The starting design was a 76-residue minibinder whose two helices, joined by a loop, lay across a mostly helical face of an HTH arsR-type domain-containing protein. All structures and binding outcomes described here were computed predictions, not laboratory measurements.

Target sequence: MKPRCCIDNKTLREVGRTAGLLKIIAEENRLKILCTLKVGERCACDIADDIGIPQNLASHHLKALKDERLIESRKEGVRVIYRINKKAVSKFNSLLNDFLQAYE

Starting design: GVEEEARRFERRLREYMEALFEVSRALNRLLRDDPDESEEDGEELERWLLRAMMRGARALDEALEAARRWRAAQAQ

Co-folded model of the target and the binder:
């Protein structure tokens, strides 16, 4: 059965909504951070080393992901340790699936 | 004309949705706990997500361009 893909104002609004959700993670370094954190929680310098970028650039992307609550942090002595917020990523994914199911 | 741009939009939207479906599957994999998962598995997941996002971004841009052309064709 073909999906319903007609151009109209409702469809354009829904496309815009999903595009907004994707912009949060639609960046190569942010994707690398998320995949690195799947393996285990890490501090910013280890994340930067793992994905091969300067620490100040890694910190920029970590802040962006944290502001959107896709990752969280805790202090461990003088270090800040980051991990995936699995509940938030799951919610993010459920919003994408709601869009996909509305257009079956 | 109007009909051509509408068909172009529908084609690109379908490609966008296919890419979003792959993003969703990859995010489900990201959330899955697998004690046997290796560093190589994480690199495969990264490549999968990146490919899906890049396809999605391209299809989205083309769909929005078709929508702009569709609107312009209606005004003529």
């Amino acid at each position: 059965m073909k999906p319903r893909c007609c151009i109209d104002n409702k469809t354009l609004r829904e496309v815009g909504r999903t595009a907004g959700l994707l912009k949060i993670i639609a960046e190569e370094n942010r994707l690398k951070i998320l995949c690195t954190l799947k393996v285990g929680e890490r501090c910013a310098c280890d994340i930067a080393d793992d994905i091969g970028i300067p620490q100040n650039l890694a910190s920029h992307h970590l802040k962006a992901l944290k502001d959107e609550r896709l990752i969280e942090s805790r202090k461990e002595g003088v270090r800040v340790i980051y991990r995936i917020n699995k509940k938030a990523v799951s919610k993010f994914n459920s919003l994408l699936n709601d869009f996909l199911q509305a257009y079956e | 004309g109007v009909e051509e741009e509408a068909r172009r939009f529908e084609r690109r939207l379908r490609e966008y949705m296919e890419a979003l479906f792959e993003v969703s599957r990859a995010l489900n994999r990201l959330l899955r706990d697998d004690p046997d998962e290796s560093e190589e598995d994480g690199e495969e997941l990264e490549r999968w997500l990146l490919r899906a996002m890049m396809r999605g971004a391209r299809a989205l841009d083309e769909a929005l361009e078709a929508a702009r052309r569709w609107r312009a064709a209606q005004a003529q």

On the binder's first helix, Y16, M17 and L20 covered a hydrophobic patch around target L22, F99 and L100, while S24 and N28 hydrogen-bonded to target N93. In the loop, D33 and E37 formed salt bridges with target K86 and K38, respectively. The second helix ran back over target L31, A19 and L12. This design was the current lead until a variant outranked it.

Trial 1 combined S24->M + L50->V and ranked far worse. Binder S24 had hydrogen-bonded to target N93 and N97, and binder L50 had rested against target L31. The variant could not be placed reliably on the target. Methionine lacks serine's hydroxyl, a plausible cause, although the shorter valine may also have contributed.

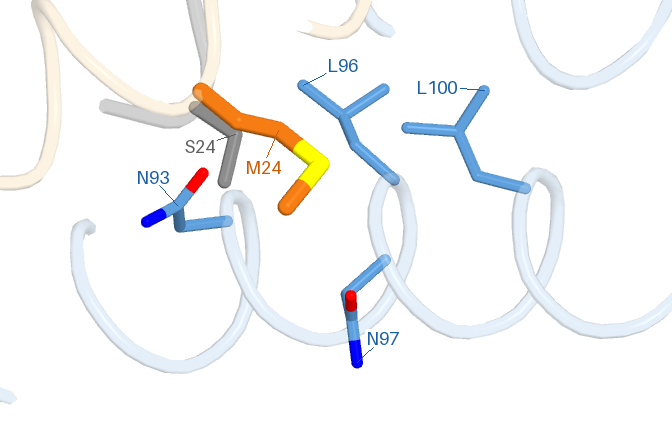
S24->M beside target N93, L96, N97 and L100, with the old side chain gray, the new one orange and target residues blue. Here and below, any dashes link polar atoms that lie close in one sampled model; the text goes by what most predictions agree on, which may be fewer bonds.

With E46->F + W70->L, trial 2 left the ranking about level, and the pair was not kept. On the second helix, F46 retained the glutamate's contacts with target K32 and C35 and added E28 and L31. Binder position 70 exchanged target I7 for C5. The substitutions may each have been neutral, or may have offset one another.

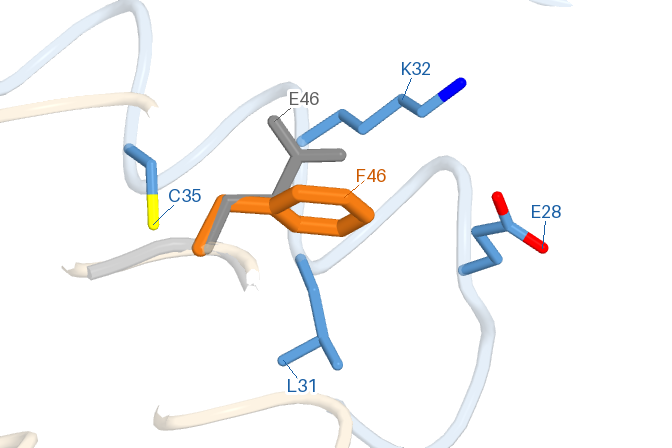
E46->F with target E28, L31, K32 and C35.

In trial 3, R29->Y came out behind in the prediction. This position, near the end of the first helix, hydrogen-bonded to target K38 through its backbone both before and after. Distant contacts, such as binder Y16's hydrogen bond to the target A19 backbone, disappeared, but nothing local explained the decline.

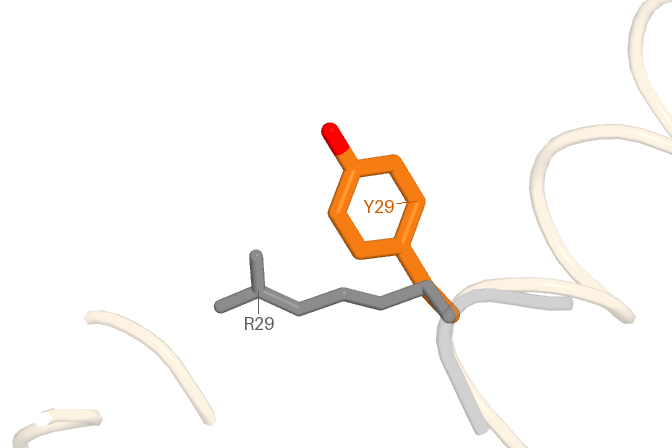
R29->Y, with no target residue near enough to be drawn.

The modelled interface deteriorated sharply under V23->A + L49->A in trial 4. Binder V23 had only grazed target L22 and L96, while L49, on the second helix, had leaned on target L31. No dependable binding arrangement emerged. Trimming both side chains probably removed hydrophobic support, though their effects could not be separated.

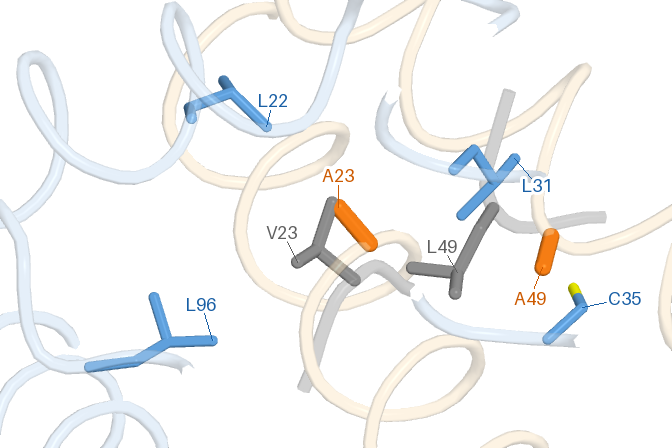
V23->A + L49->A with target L22, L31, C35 and L96.

Trial 5, E37->V + M53->F, was predicted to weaken binding greatly. Valine in the loop gave up the salt bridge to target K38. On the second helix, F53 kept methionine's contacts with target L22, I25 and A26 and also reached L31. Either the lost charge pair or the bulk of a rigid ring could have outweighed that extra packing.

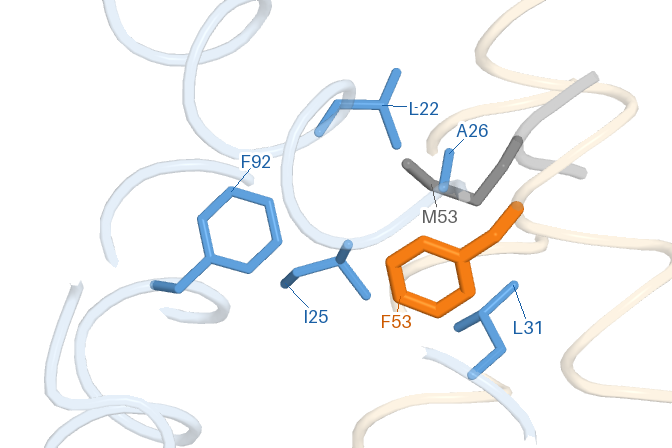
M53->F among target L22, I25, A26, L31 and F92.

A6->M + E10->Y, in trial 6, ranked far worse. Early in the first helix, position 6 went from brushing target I7 to lying against C5. Binder position 10 left target C5 and C6 for M1, P3 and R4, hydrogen-bonding to the R4 backbone. The larger side chains apparently rearranged the target's N-terminal segment to no advantage.

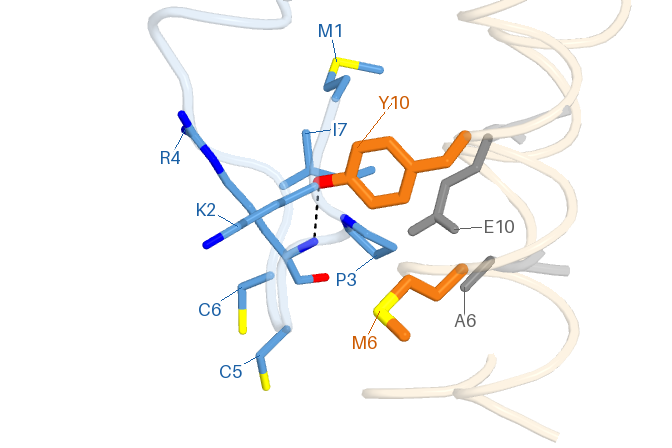
A6->M + E10->Y with target residues M1 through I7.

Trial 7 introduced E10->I + L30->W and fell far behind. I10 met target M1 and P3 in place of C5 and C6. At the other end of the first helix, W30 kept leucine's contacts with target L34, K38 and I84 and added C35. The binder also shifted, and its F9 lost target I7, T11 and L12. Tryptophan may have been too bulky, but its effect was not isolated.

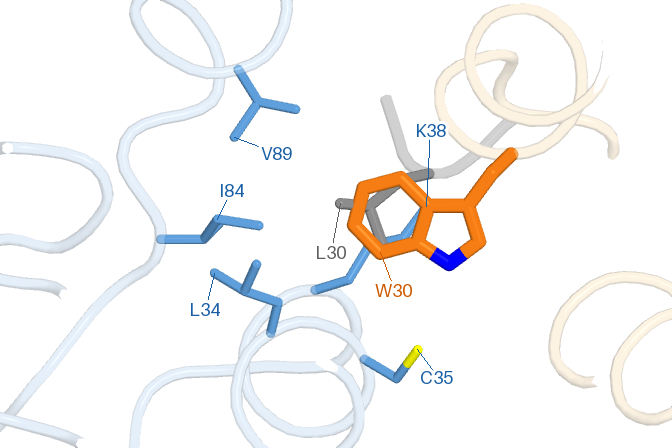
L30->W with target L34, C35, K38, I84 and V89.

The prediction hardly changed with R14->F + R29->W in trial 8, and the current lead stayed. Binder R14 had only skimmed target C5, and F14 found no consistent partner. W29 preserved the backbone hydrogen bond to target K38. Neither side chain did much at the interface, although that left unexplained why tyrosine at position 29 had fared worse.

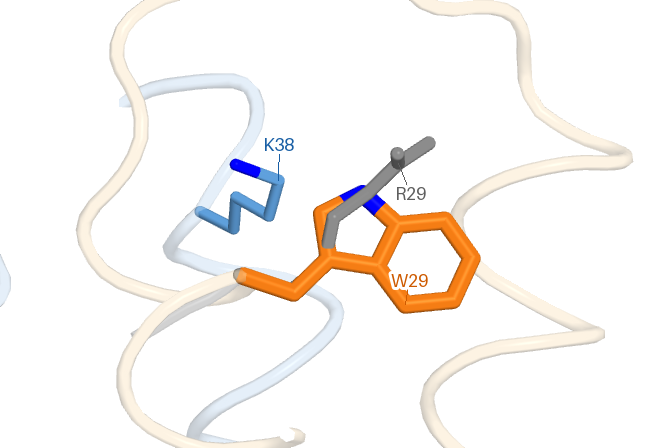
R29->W beside target K38.

Trial 9 made the single substitution L60->I, and the modelled interface deteriorated. On the second helix, isoleucine kept the contact with target A19 and added L22 and K23. Meanwhile, binder Y16 and L20 both lost target L22. The β-branched side chain may have gained its contacts at the expense of the first helix.

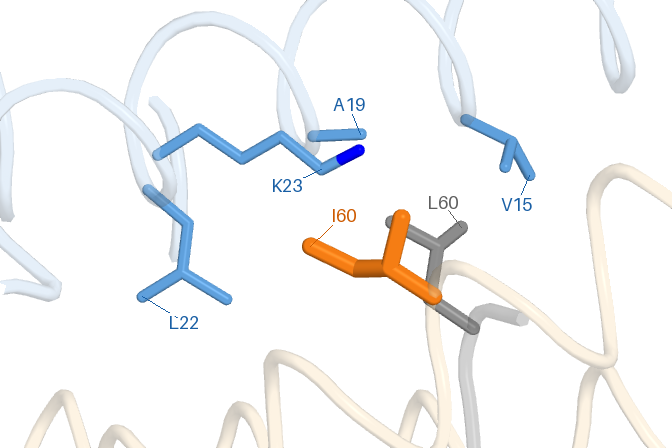
L60->I with target V15, A19, L22 and K23.

In trial 10, A6->L ranked far worse. Leucine turned a marginal contact with target I7 into full packing, but binder F9 lost target T11 and binder Y16 lost target L22. Together with trial 6, this suggested that position 6 was better left small.

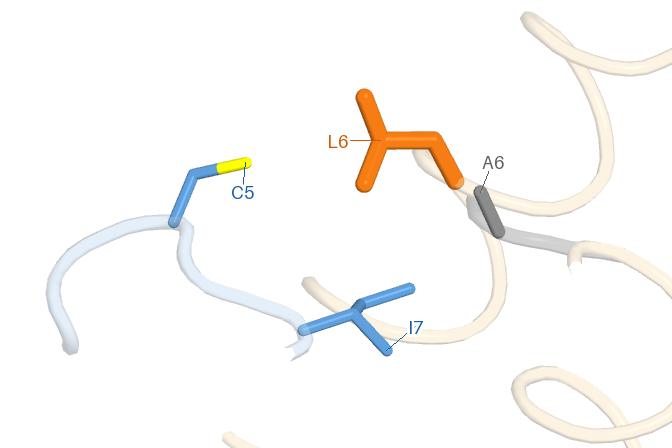
A6->L beside target C5 and I7.

D33->W, in trial 11, was predicted to weaken binding severely. The loop aspartate had paired with target K86, and the variant had no trustworthy placement. Losing the salt bridge, forcing a large ring into the loop, or both could have been responsible.

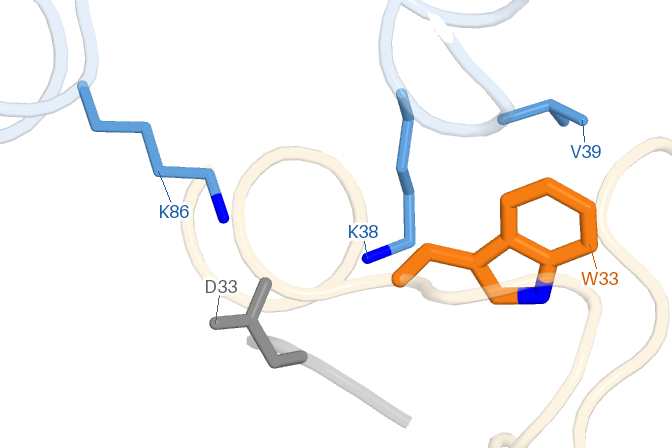
D33->W laid onto the earlier design's pose, with target K38, V39 and K86.

Trial 12 paired E10->Q + R29->T and came out behind. Glutamine did not maintain the glutamate's contacts with target C5 and C6, whereas threonine kept the backbone hydrogen bond to target K38. The neighbouring binder residue L30 lost target I84. Threonine is a poor helix former and may have disturbed that end of the helix, but either substitution could have caused the decline.

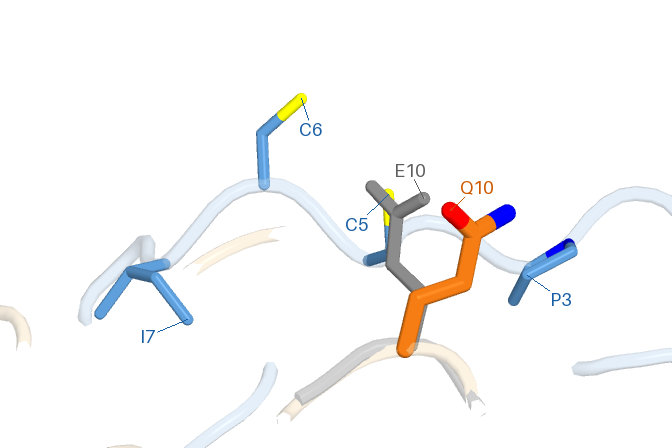
E10->Q with target P3, C5, C6 and I7.

With S24->Y in trial 13, the modelled interface deteriorated greatly. Tyrosine lay against target N93 and N97 and kept the backbone hydrogen bond to N93, but serine's side-chain bonds to both asparagines were gone. Consistent with trial 1, the site seemed to need a small polar group close to the helix.

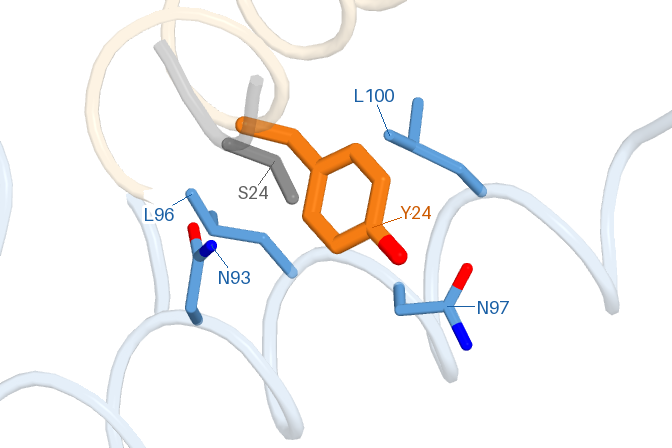
S24->Y with target N93, L96, N97 and L100.

Trial 14, L27->T + E46->Q, ranked far below the current lead. On the first helix, threonine traded leucine's packing against target F92 and N93 for a hydrogen bond to N93, and binder S24 lost its backbone bond to that residue. Q46 still touched target K32 and C35. Lost hydrophobic cover at position 27 was therefore the likelier cause, though it was not tested alone.

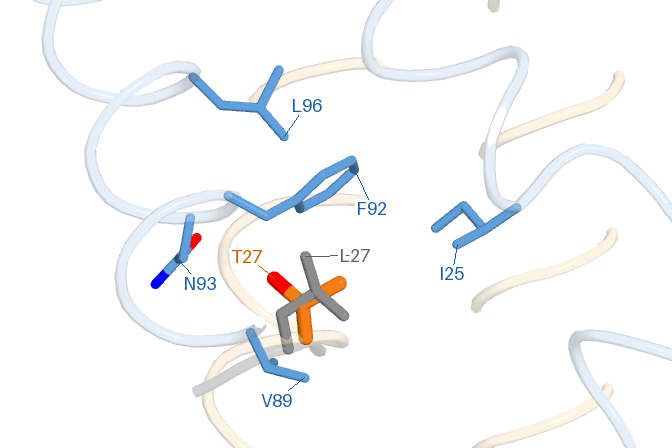
L27->T with target I25, V89, F92, N93 and L96.

In trial 15, F21->R + A63->F came out ahead in the prediction and became the current lead. On the first helix, arginine kept the contact with target L100 and added a salt bridge to E104, as suits a long aliphatic stem with a charged tip. On the second, F63 reached target V15, where alanine had made no lasting contact. Either gain could have compensated for binder F9 losing target T11 and L12.

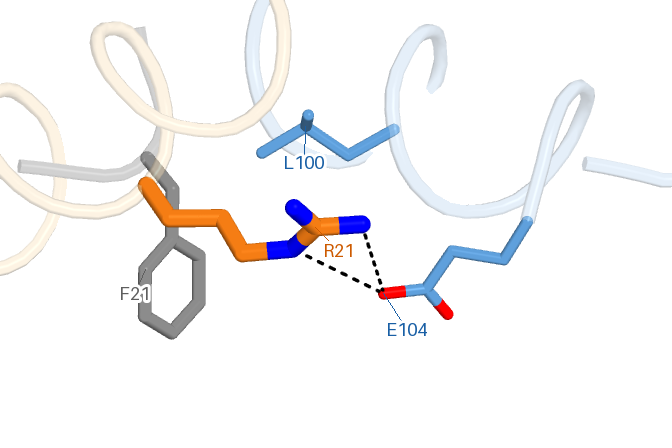
F21->R beside target L100 and E104.

Trial 16 added L30->F + G42->L to that design; the modelled interface improved, and both were carried forward. In the current lead, L30 had touched target C35 and K38. Phenylalanine extended this to L34, I84 and V89 while keeping the backbone hydrogen bond to K38. On the second helix, L42 met target K38 and V39, where glycine had lacked a partner. Fuller hydrophobic packing and leucine's greater helix propensity were both plausible reasons.

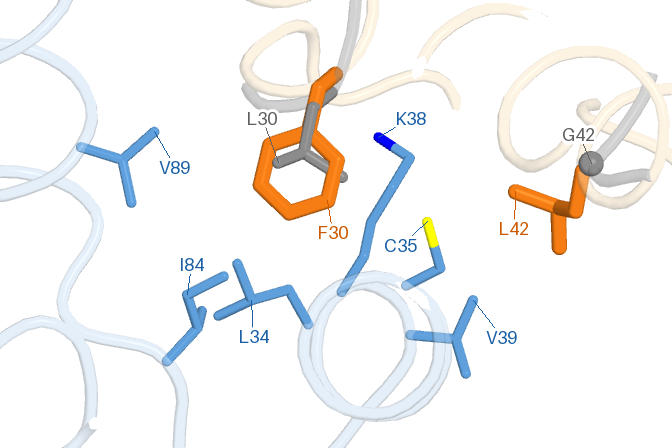
L30->F + G42->L with target L34, C35, K38, V39, I84 and V89.

L60->A, in trial 17, ranked better than the current lead and was kept. Leucine had by then been touching target A19, L22 and K23, whereas alanine touched only A19. Elsewhere, binder F9 gained target R4 and binder Y16 gained target V15, although binder L42 lost target V39. Set beside the isoleucine result on the earlier background, this suggested that a small residue let the helices settle more favorably.

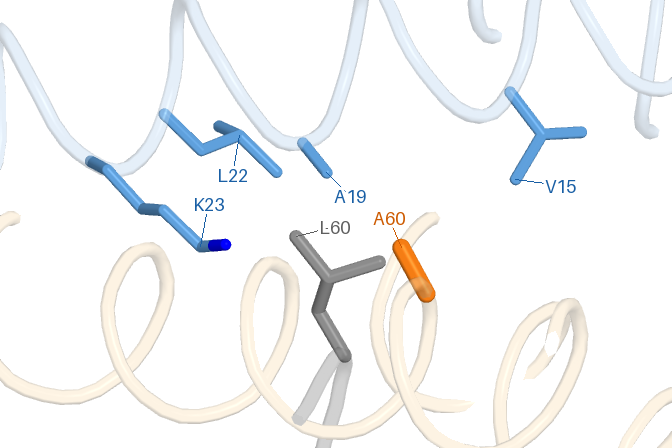
L60->A with target V15, A19, L22 and K23.

The best design overall carried F21->R + L30->F + G42->L + L60->A + A63->F. It ranked far better than the start, and its interface was predicted with confidence.

Final design: GVEEEARRFERRLREYMEALREVSRALNRFLRDDPDESEEDLEELERWLLRAMMRGARAADEFLEAARRWRAAQAQ

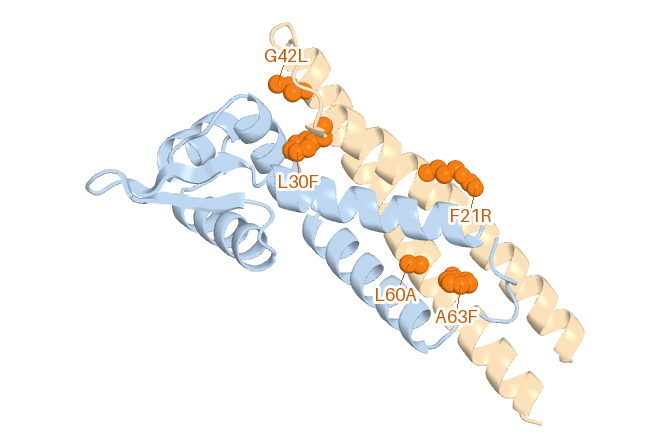
The final complex, with the target pale blue, the binder pale orange and side chains that differ from the start as orange spheres.

Against this target, the predictions favored a broad hydrophobic face with a few polar anchors. Binder Y16, M17, L20 and L27 covered the target helix bearing F92, L96, F99 and L100, while binder L49, L50 and M53 covered the patch around target L22, I25 and L31. The anchors were a small hydrogen-bonding residue at binder position 24, facing target N93 and N97, and acidic loop residues at 33 and 37, facing target K86 and K38.

The predictions also favored alanine at binder position 60 and two pairs whose members were never tested separately. One was arginine at 21 with phenylalanine at 63, reaching target E104 and V15. The other was phenylalanine at 30 with leucine at 42, flanking target K38. They disfavored bulk at binder positions 6, 24 and 33, along with combinations that trimmed the leucines at 27, 49 or 50 or replaced the glutamates at 10 or 37. Added contact alone was a poor guide, since several larger side chains touched more of the target in designs that ranked worse.